# Mutating an antibody Fv against ribosomal protein uS8

## The starting design

The starting design was an antibody Fv modelled against bacterial uS8, a protein of the small ribosomal subunit.

Target sequence: MSFNDPIADFLTRIRNAQNAQRKYVDIMLSKMKINIANILKEHGFIENFIQNEKNRKMRIFLKYTSKRKGIIRQLKRVSKPGRRIYKPVDSLPRVLGGIGIALLSTSKGVIDDREARKLKVGGEVICYIW

Starting design: VH: QVQLVQSGAEVKKPGSSVKVSCKASGYTFTKHDMHWVRQAPGQGLEWIGVIFPNEDFAAYNQKFKGRATITADKSTSTAYMELSSLRSEDTAVYYCARQPPPTVPAYYTLDVWGQGTLVTVSS VL: QIQLTQSPSSLSASVGDRVTITCSASSSVNDIYWYQQKPGKAPKAWIYKTSNLFSGVPSRFSGSGSGTDYTLTISSLQPEDFATYYCQQHSPPLYTFGGGTKVEIK

In silico complex, binder last:
């Protein structure tokens, strides 16, 4: 995985662990990853996560349907270190017509597209999730 | 064949600490998380926390955060639970309990239990 | 934090009776796990993922439920079934137990 994009690495590790039907995945801790994990939990894309500050790791507990299908269909990195993507609030996309979410880094913190429209703020588009 | 053997009963004064041990045998210690659960006399089961022994890392019931310390020694296949600042309401039987590996459907149970350790806190 | 309420807290029944124990969660849970505990003994894992019996558990035991409401049923109570039964849920890594249901001989 690329050292140049820790968020792309994070999303890929989650995707790979879900595709392997794992109960959890361990990932290196960072503030941005914690913020993303909180939103994933709030939307029900993951069951939970915990932090180990001593080892600087987080453990994400993955969520599946009764038919063992992963809850997360897609995790798409949007803004990248070599090409940042910023959108004003009026230009925020609707992911799959509103079924999915877009995560943004804004002056109000890391929030989803619905909250960004409510607060009338734009920002850097981190990823799409559905 | 799988066995969890706990240390013997303890009588403690309020304000002191206790450290209960749990020696595992008959399985690969690092492939299973270890939980601690207590039961006060005549009461139900109360979850204290879990150690992930491969990671040297523990999670706690918020009620016990700051007083409970759960550790493991991989070289001896032994888990420990230490409870500090003891009070009379900490009188209970303390159990260690093994969690199955994440690859099985019973993962979220506690499939093997120690015999229990009675800790009595009396002034 | 999810709370589990078991009902009844105790019951008396005769050998051969059908016994039903309930476990209600304060919010929706995916599955409930059951334990049997006899006096002076550690709990034993009894039912996993709501309805699956552990090895050695008699077929007279069954579990069912979804959402917030779960049951353990003993179709024909036997003398060896007199024990306290606990339900459990998980919000990884946290575990929560119900208050228990004591089953006694009438």
């Amino acid at each position: 995985m690329s050292f140049n994009d820790p968020i792309a690495d994070f999303l890929t590790r989650i995707r790979n662990a879900q595709n392997a039907q794992r109960k959890y995945v361990d990932i290196m801790l960072s503030k941005m990853k914690i913020n993303i994990a909180n939103i994933l939990k709030e939307h029900g894309f993951i069951e939970n996560f915990i932090q180990n500050e001593k080892n600087r790791k987080m453990r994400i507990f993955l969520k599946y349907t009764s038919k063992r299908k992963g809850i997360i269909r897609q995790l798409k990195r949007v803004s990248k270190p070599g090409r940042r993507i910023y959108k004003p609030v009026d230009s925020l996309p609707r992911v799959l017509g509103g079924i999915g979410i877009a995560l943004l880094s804004t002056s109000k913190g890391v929030i989803d597209d619905r909250e960004a429209r409510k607060l009338k703020v734009g920002g850097e588009v981190i990823c799409y999730i559905w | 064949q799988v066995q969890l053997v706990q240390s013997g009963a303890e009588v403690k004064k309020p304000g002191s600490s206790v450290k209960v041990s749990c020696k595992a045998s008959g399985y690969t210690f690092t492939k299973h998380d270890m939980h601690w659960v207590r039961q006060a006399p005549g009461q139900g089961l109360e979850w204290i926390g879990v150690i992930f022994p491969n990671e040297d890392f523990a999670a706690y019931n918020q009620k016990f955060k700051g007083r409970a310390t759960i550790t493991a020694d991989k070289s001896t296949s032994t888990a420990y639970m230490e409870l500090s600042s003891l009070r009379s309401e900490d009188t209970a039987v303390y159990y260690c309990a093994r969690q199955p590996p994440p690859t099985v459907p019973a993962y979220y149970t506690l499939d093997v239990w120690g015999q229990g350790t009675l800790v009595t806190v009396s002034s | 934090q999810i709370q589990l309420t078991q009902s009844p807290s105790s019951l008396s029944a005769s050998v051969g009776d059908r016994v039903t124990i309930t476990c209600s969660a304060s919010s929706s849970v995916n599955d409930i796990y059951w334990y049997q505990q006899k006096p002076g003994k550690a709990p034993k894992a009894w039912i996993y993922k709501t309805s699956n019996l552990f090895s050695g558990v008699p077929s007279r035991f069954s579990g069912s439920g979804s959402g917030t409401d779960y049951t353990l049923t003993i179709s024909s109570l036997q003398p060896e079934d007199f024990a306290t039964y606990y339900c459990q849920q998980h919000s990884p890594p946290l575990y929560t137990f119900g208050g228990g249901t004591k089953v006694e001989i009438k």

Binder residues carry the prefix H: (heavy chain) or L: (light chain), and target residues carry none. Numbering is sequential along each chain. All structures and outcomes are computed predictions, and experiments might show different effects on binding.

The Fv lay across several strands of the target and their neighbouring loops. In CDR-H2, H:F52 and H:F57 rested on I50, while H:E55 and H:D56 formed salt bridges with R59 and K54, respectively. CDR-H3 covered K23 and Y24, and the CDR-L3 prolines L:P92 and L:P93 met F61. Each round mutated the baseline, meaning the best design so far, and was compared with it.

## CDR-H2 and CDR-L3 on the strands

Round 1 combined F to I at position H:52 with P to L at position L:92. The phenylalanine had touched I50, while the proline had lain against E47 and F61 and made a backbone hydrogen bond to N48. The variant ranked far worse and could not be placed reliably on the target. Either mutation, or both, could have been responsible.

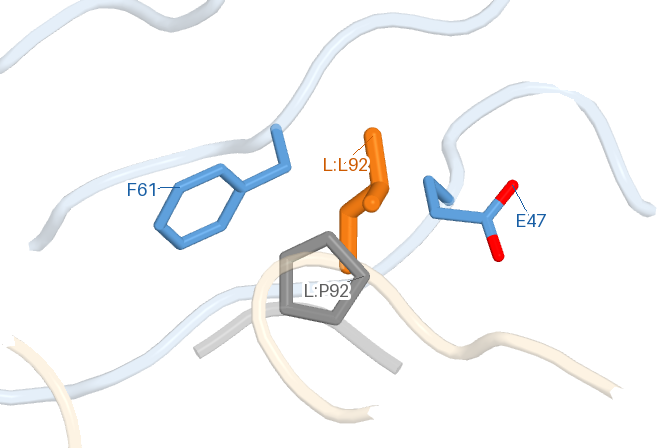
P to L at position L:92 is shown near E47 and F61, with the old side chain gray, the new one orange and target residues blue. Here and below, any dashes link polar atoms that lie close in one sampled model; the description keeps to bonds found in a majority of the models.

Round 2 changed D to F at position H:56, the salt-bridge partner of K54. This mutation was predicted to be harmful. No dependable pose emerged, but replacing a charge pair with a bulky nonpolar ring was a plausible cause.

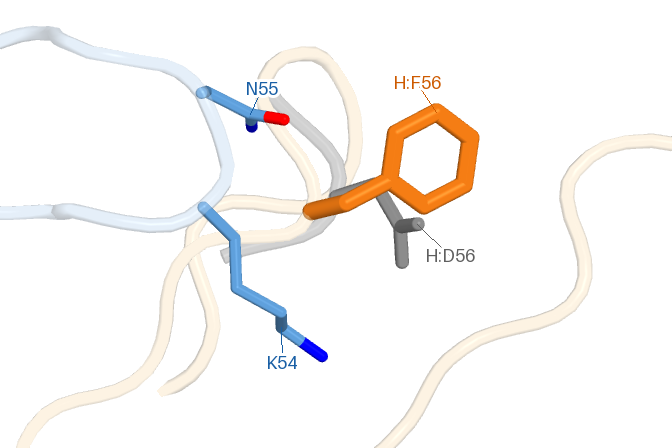
D to F at position H:56 is shown with target K54 and N55.

Round 3 changed F to D at position H:52, where the ring had rested on I50. The variant ranked better and became the baseline. H:D52 took over the salt bridge to R59, and H:E55 paired with K57 instead. H:D56 gained a backbone hydrogen bond to N52 and H:F57 reached K57, although H:P102 lost its packing against K23 and Y24. An additional acid probably suited this basic patch by letting the loop engage both R59 and K57.

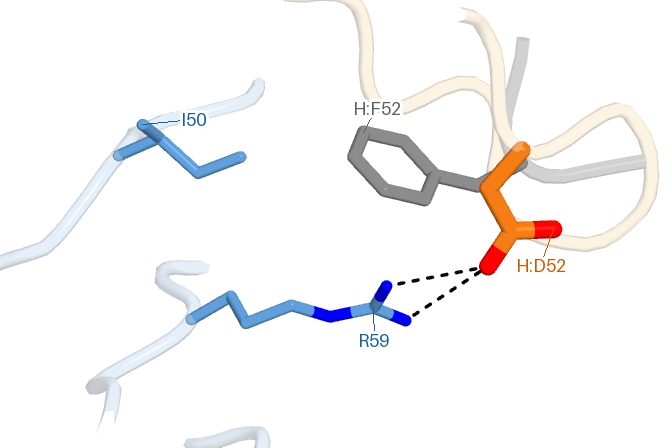
F to D at position H:52 is shown with target I50 and R59.

Round 4 changed E to D at position H:55. Besides pairing with K57, the glutamate had made backbone hydrogen bonds to N52 and N55 and sat near the like charge of D26. The result was far inferior by the score. The pose shifted: H:D55 hydrogen-bonded to Y24, H:D52 left R59 to join H:D33 in pairing with K23, and H:D56 lost its bond to N52. Aspartate keeps the charge but is one methylene shorter, so reach seemed to matter here.

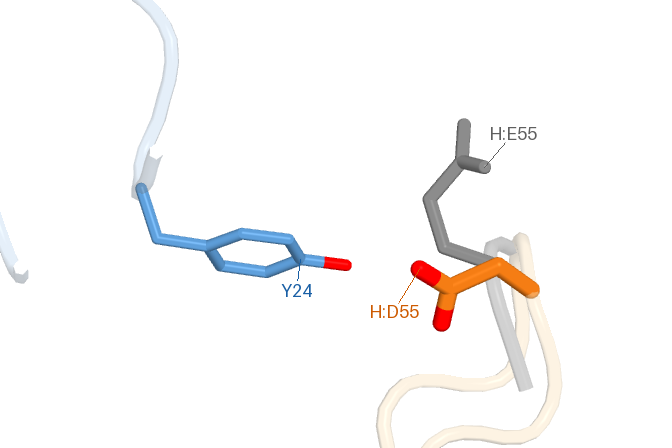
E to D at position H:55 is shown with target Y24, the old binder overlaid on the new pose.

## The CDR3 loops and their CDR-H2 neighbours

Round 5 paired V to S at position H:104, in CDR-H3, with L to E at position L:94, in CDR-L3. Neither original residue had touched the target consistently. The pair was superior by the score, and both mutations were carried forward. The new residues also lacked lasting contacts, so the interface did not explain the gain, and neither could be credited alone.

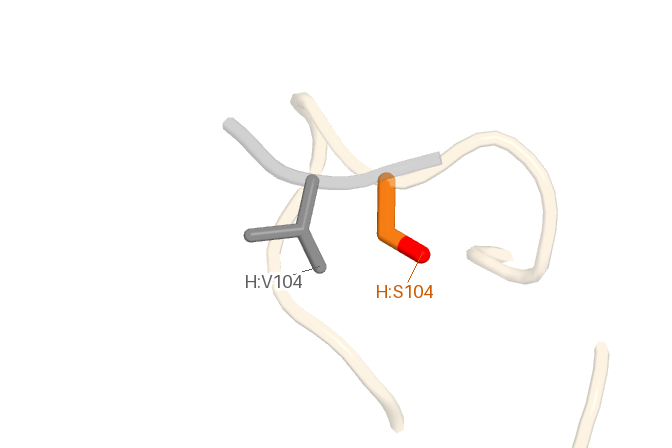
V to S at position H:104 is shown with no target residue near enough to draw.

Round 6 combined F to N at position H:57 with Y to Q at position H:107. In the baseline, H:F57 nestled among D26, I50, Q51, N52, K57, M58 and R59, while H:Y107 in CDR-H3 leaned on K23. Together the mutations were predicted to be very harmful, and the binder's placement became uncertain. The smaller amides probably could not replace the broad packing faces of the rings, though the two effects were not separated.

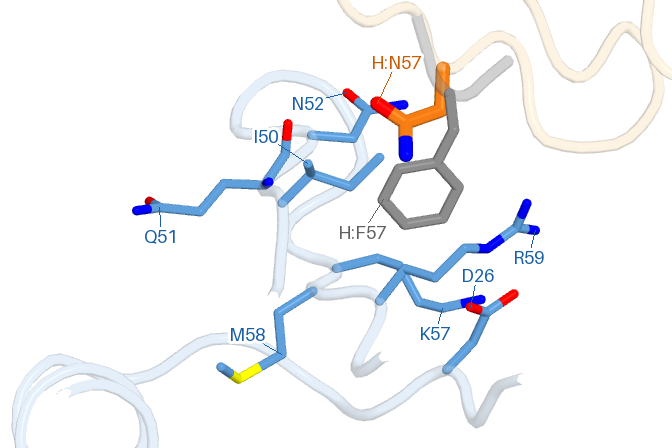
F to N at position H:57 is overlaid on the earlier pose, among target D26, I50 to N52 and K57 to R59.

Round 7 changed P to Q at position L:92, removing the proline that had contacted E47, N48 and F61. The design ranked far worse. It adopted a different pose, with L:Q92 against F45, I71 and I99 and hydrogen-bonded to the I99 backbone. Proline restricts its own backbone, and it may have held CDR-L3 in a shape that fitted the original site.

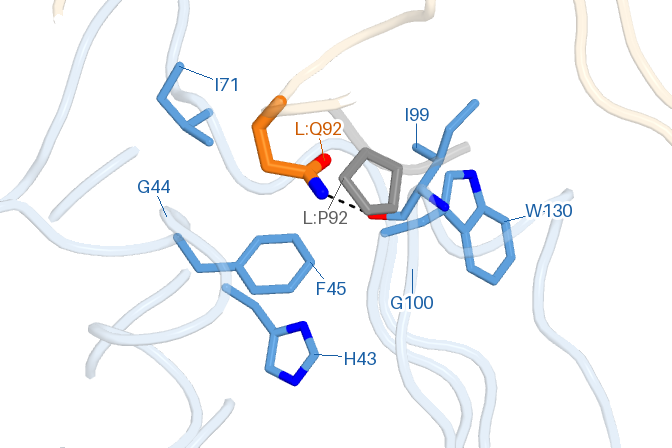
P to Q at position L:92 is shown near target F45, I71 and I99, the old binder overlaid on the new pose.

Round 8 joined D to N at position H:56 with P to I at position L:92. The aspartate had made a backbone hydrogen bond to N52, and the proline had met E47, N48 and F61. By the score, this variant was far inferior. The binder again sat differently, with L:I92 on H43 and F45 and H:N56 without a regular partner. The effects were not isolated, but rounds 1 and 7 also fitted a preference for proline at L:92.

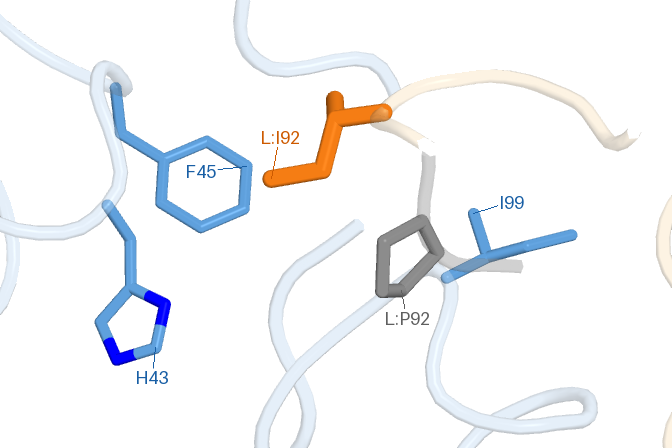
P to I at position L:92 is shown with target H43, F45 and I99, the old binder overlaid on the new pose.

Round 9 changed Y to W at position H:107, enlarging the ring that lay against K23. The variant ranked worse. Tryptophan still packed against K23, so the contacts offered no clear explanation, beyond showing that the extra bulk found no new partner.

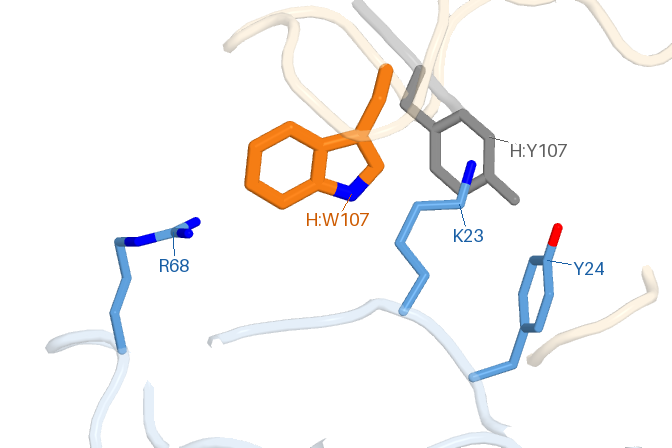
Y to W at position H:107 is shown with target K23, Y24 and R68.

Round 10 combined D to M at position H:56, which had bonded to N52, with P to K at position L:93, which had touched I50 and F61. The combination was predicted to be harmful. In the altered pose, H:M56 had no consistent contact, while L:K93 lay on F45 and I71 and made a backbone hydrogen bond to R73. A flexible, charged lysine may have been a poor match for the proline's nonpolar site, although losing the aspartate could also have contributed.

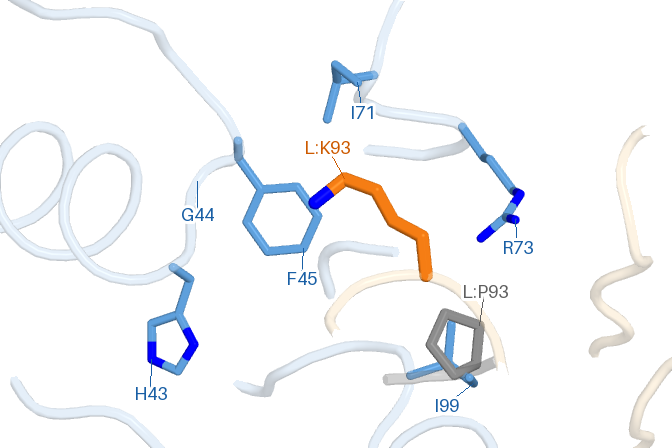
P to K at position L:93 is shown near target F45, I71 and R73, the old binder overlaid on the new pose.

## Around target K23 and the CDR-L1 edge

Round 11 changed A to K at position H:58, in CDR-H2, and Y to W at position H:108, in CDR-H3. The alanine had made no lasting contact, and the tyrosine had only grazed K23. This design ranked better, and both mutations entered the baseline. H:W108 packed against K23 and F61, whereas H:K58 merely brushed I50. H:P102 gained a backbone hydrogen bond to K23 and packing against Y24, and L:N30 bonded to the Y64 backbone. The larger indole may have filled space between K23 and F61, but it was never tested apart from the lysine.

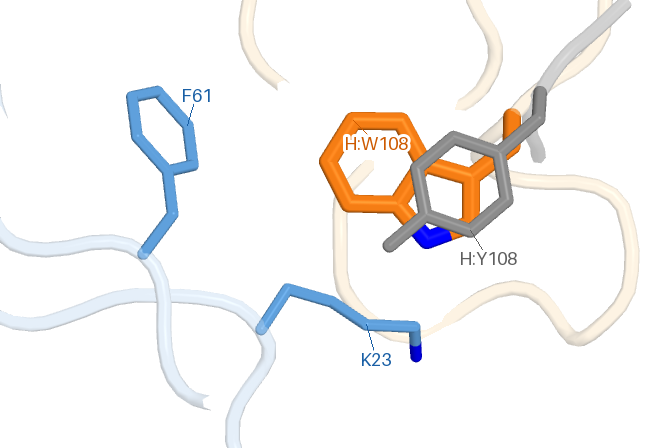
Y to W at position H:108 is shown with target K23 and F61.

Round 12 paired P to E at position H:102 with N to F at position L:30, in CDR-L1. The proline had contacted K23 and Y24, and the asparagine had bonded to Y64. The ranking was about level, and the baseline stood. H:E102 packed against R22, K23 and Y24, forming a salt bridge with R22 and a hydrogen bond to the K23 backbone. L:F30 rested on T65, without the bond to Y64. Gains and losses may have cancelled, or both may have been small.

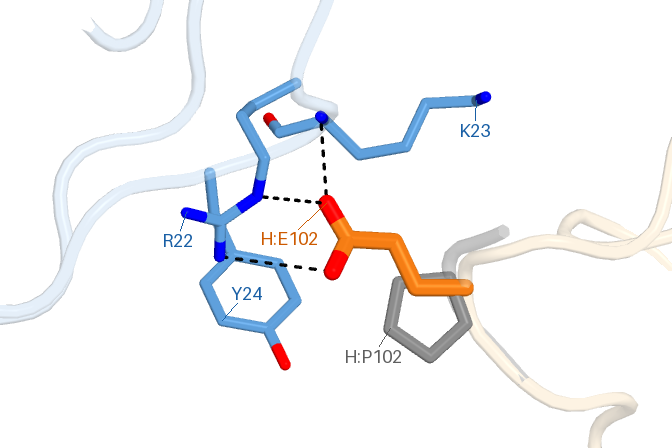
P to E at position H:102 is shown with target R22, K23 and Y24.

Round 13 changed D to T at position L:31, a CDR-L1 residue with no regular target partner. The mutation was predicted to be harmless but brought no clear gain and was not kept. Threonine likewise made no lasting contact. L:N30 lost its bond to Y64, suggesting that this bond contributed little.

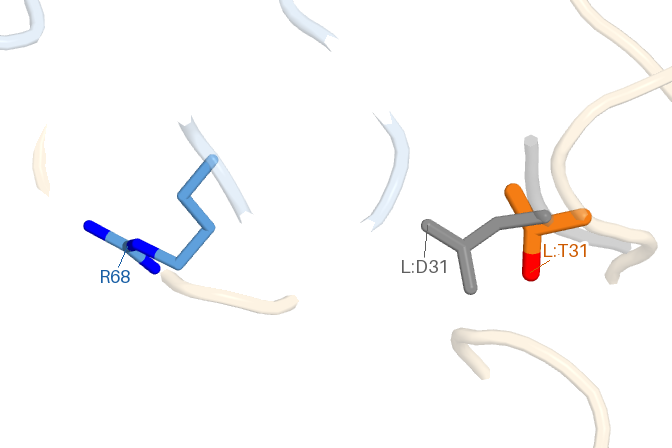
D to T at position L:31 is shown with target R68.

## CDR-H2 over target I50

Round 14 changed F to D at position H:57, whose ring had touched D26, I50 to N52 and K57 to R59. The variant ranked far worse, and no reliable pose was found. Despite the nearby K57 and R59, a small acid apparently could not substitute for the ring's packing, and D26 may have repelled it. The loss of the same ring in round 6 fitted this reading.

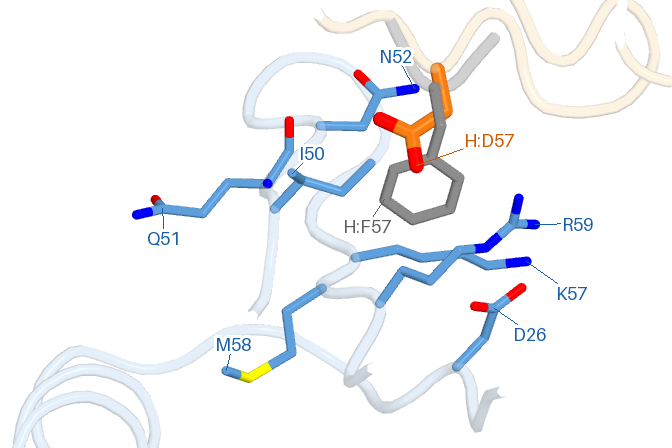
F to D at position H:57 is overlaid on the earlier pose, among target D26, I50 to N52 and K57 to R59.

## The whole interface

The best design was the baseline set in round 11, which ranked far better than the start and had a confidently predicted interface. It carried F to D at position H:52, A to K at H:58, V to S at H:104, Y to W at H:108 and L to E at L:94.

Final design: VH: QVQLVQSGAEVKKPGSSVKVSCKASGYTFTKHDMHWVRQAPGQGLEWIGVIDPNEDFKAYNQKFKGRATITADKSTSTAYMELSSLRSEDTAVYYCARQPPPTSPAYWTLDVWGQGTLVTVSS VL: QIQLTQSPSSLSASVGDRVTITCSASSSVNDIYWYQQKPGKAPKAWIYKTSNLFSGVPSRFSGSGSGTDYTLTISSLQPEDFATYYCQQHSPPEYTFGGGTKVEIK

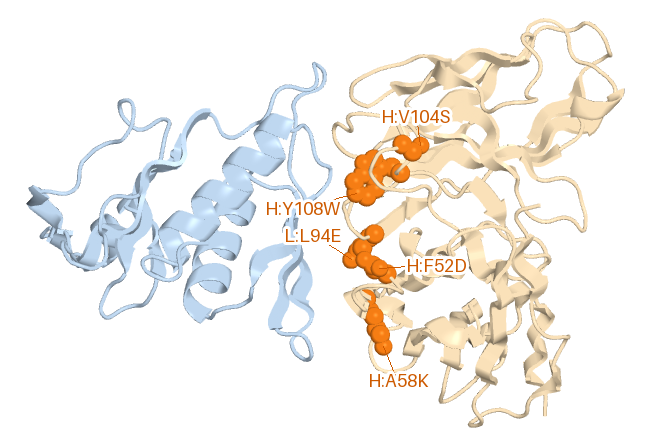
The final complex is shown with the target pale blue, the binder pale orange and side chains that differ from the start as orange spheres.

Against this target, the predictions favored a phenylalanine at H:57 lying across the strands, with acids placed around it: aspartate at H:52 for R59, the longer glutamate at H:55 for K57, and aspartate retained at H:56. They also favored proline at L:92, and less certainly at L:93, against F61. Near K23 they preferred tyrosine to tryptophan at H:107, while tryptophan at H:108 was favored in company with lysine at H:58. Polar residues at H:104 and L:94 ranked better as a pair, and H:102, L:30 and L:31 tolerated the changes tried. The predictions argued against a small polar residue at H:57, a shorter acid at H:55, a bulky nonpolar residue at H:56 and replacement of the CDR-L3 prolines.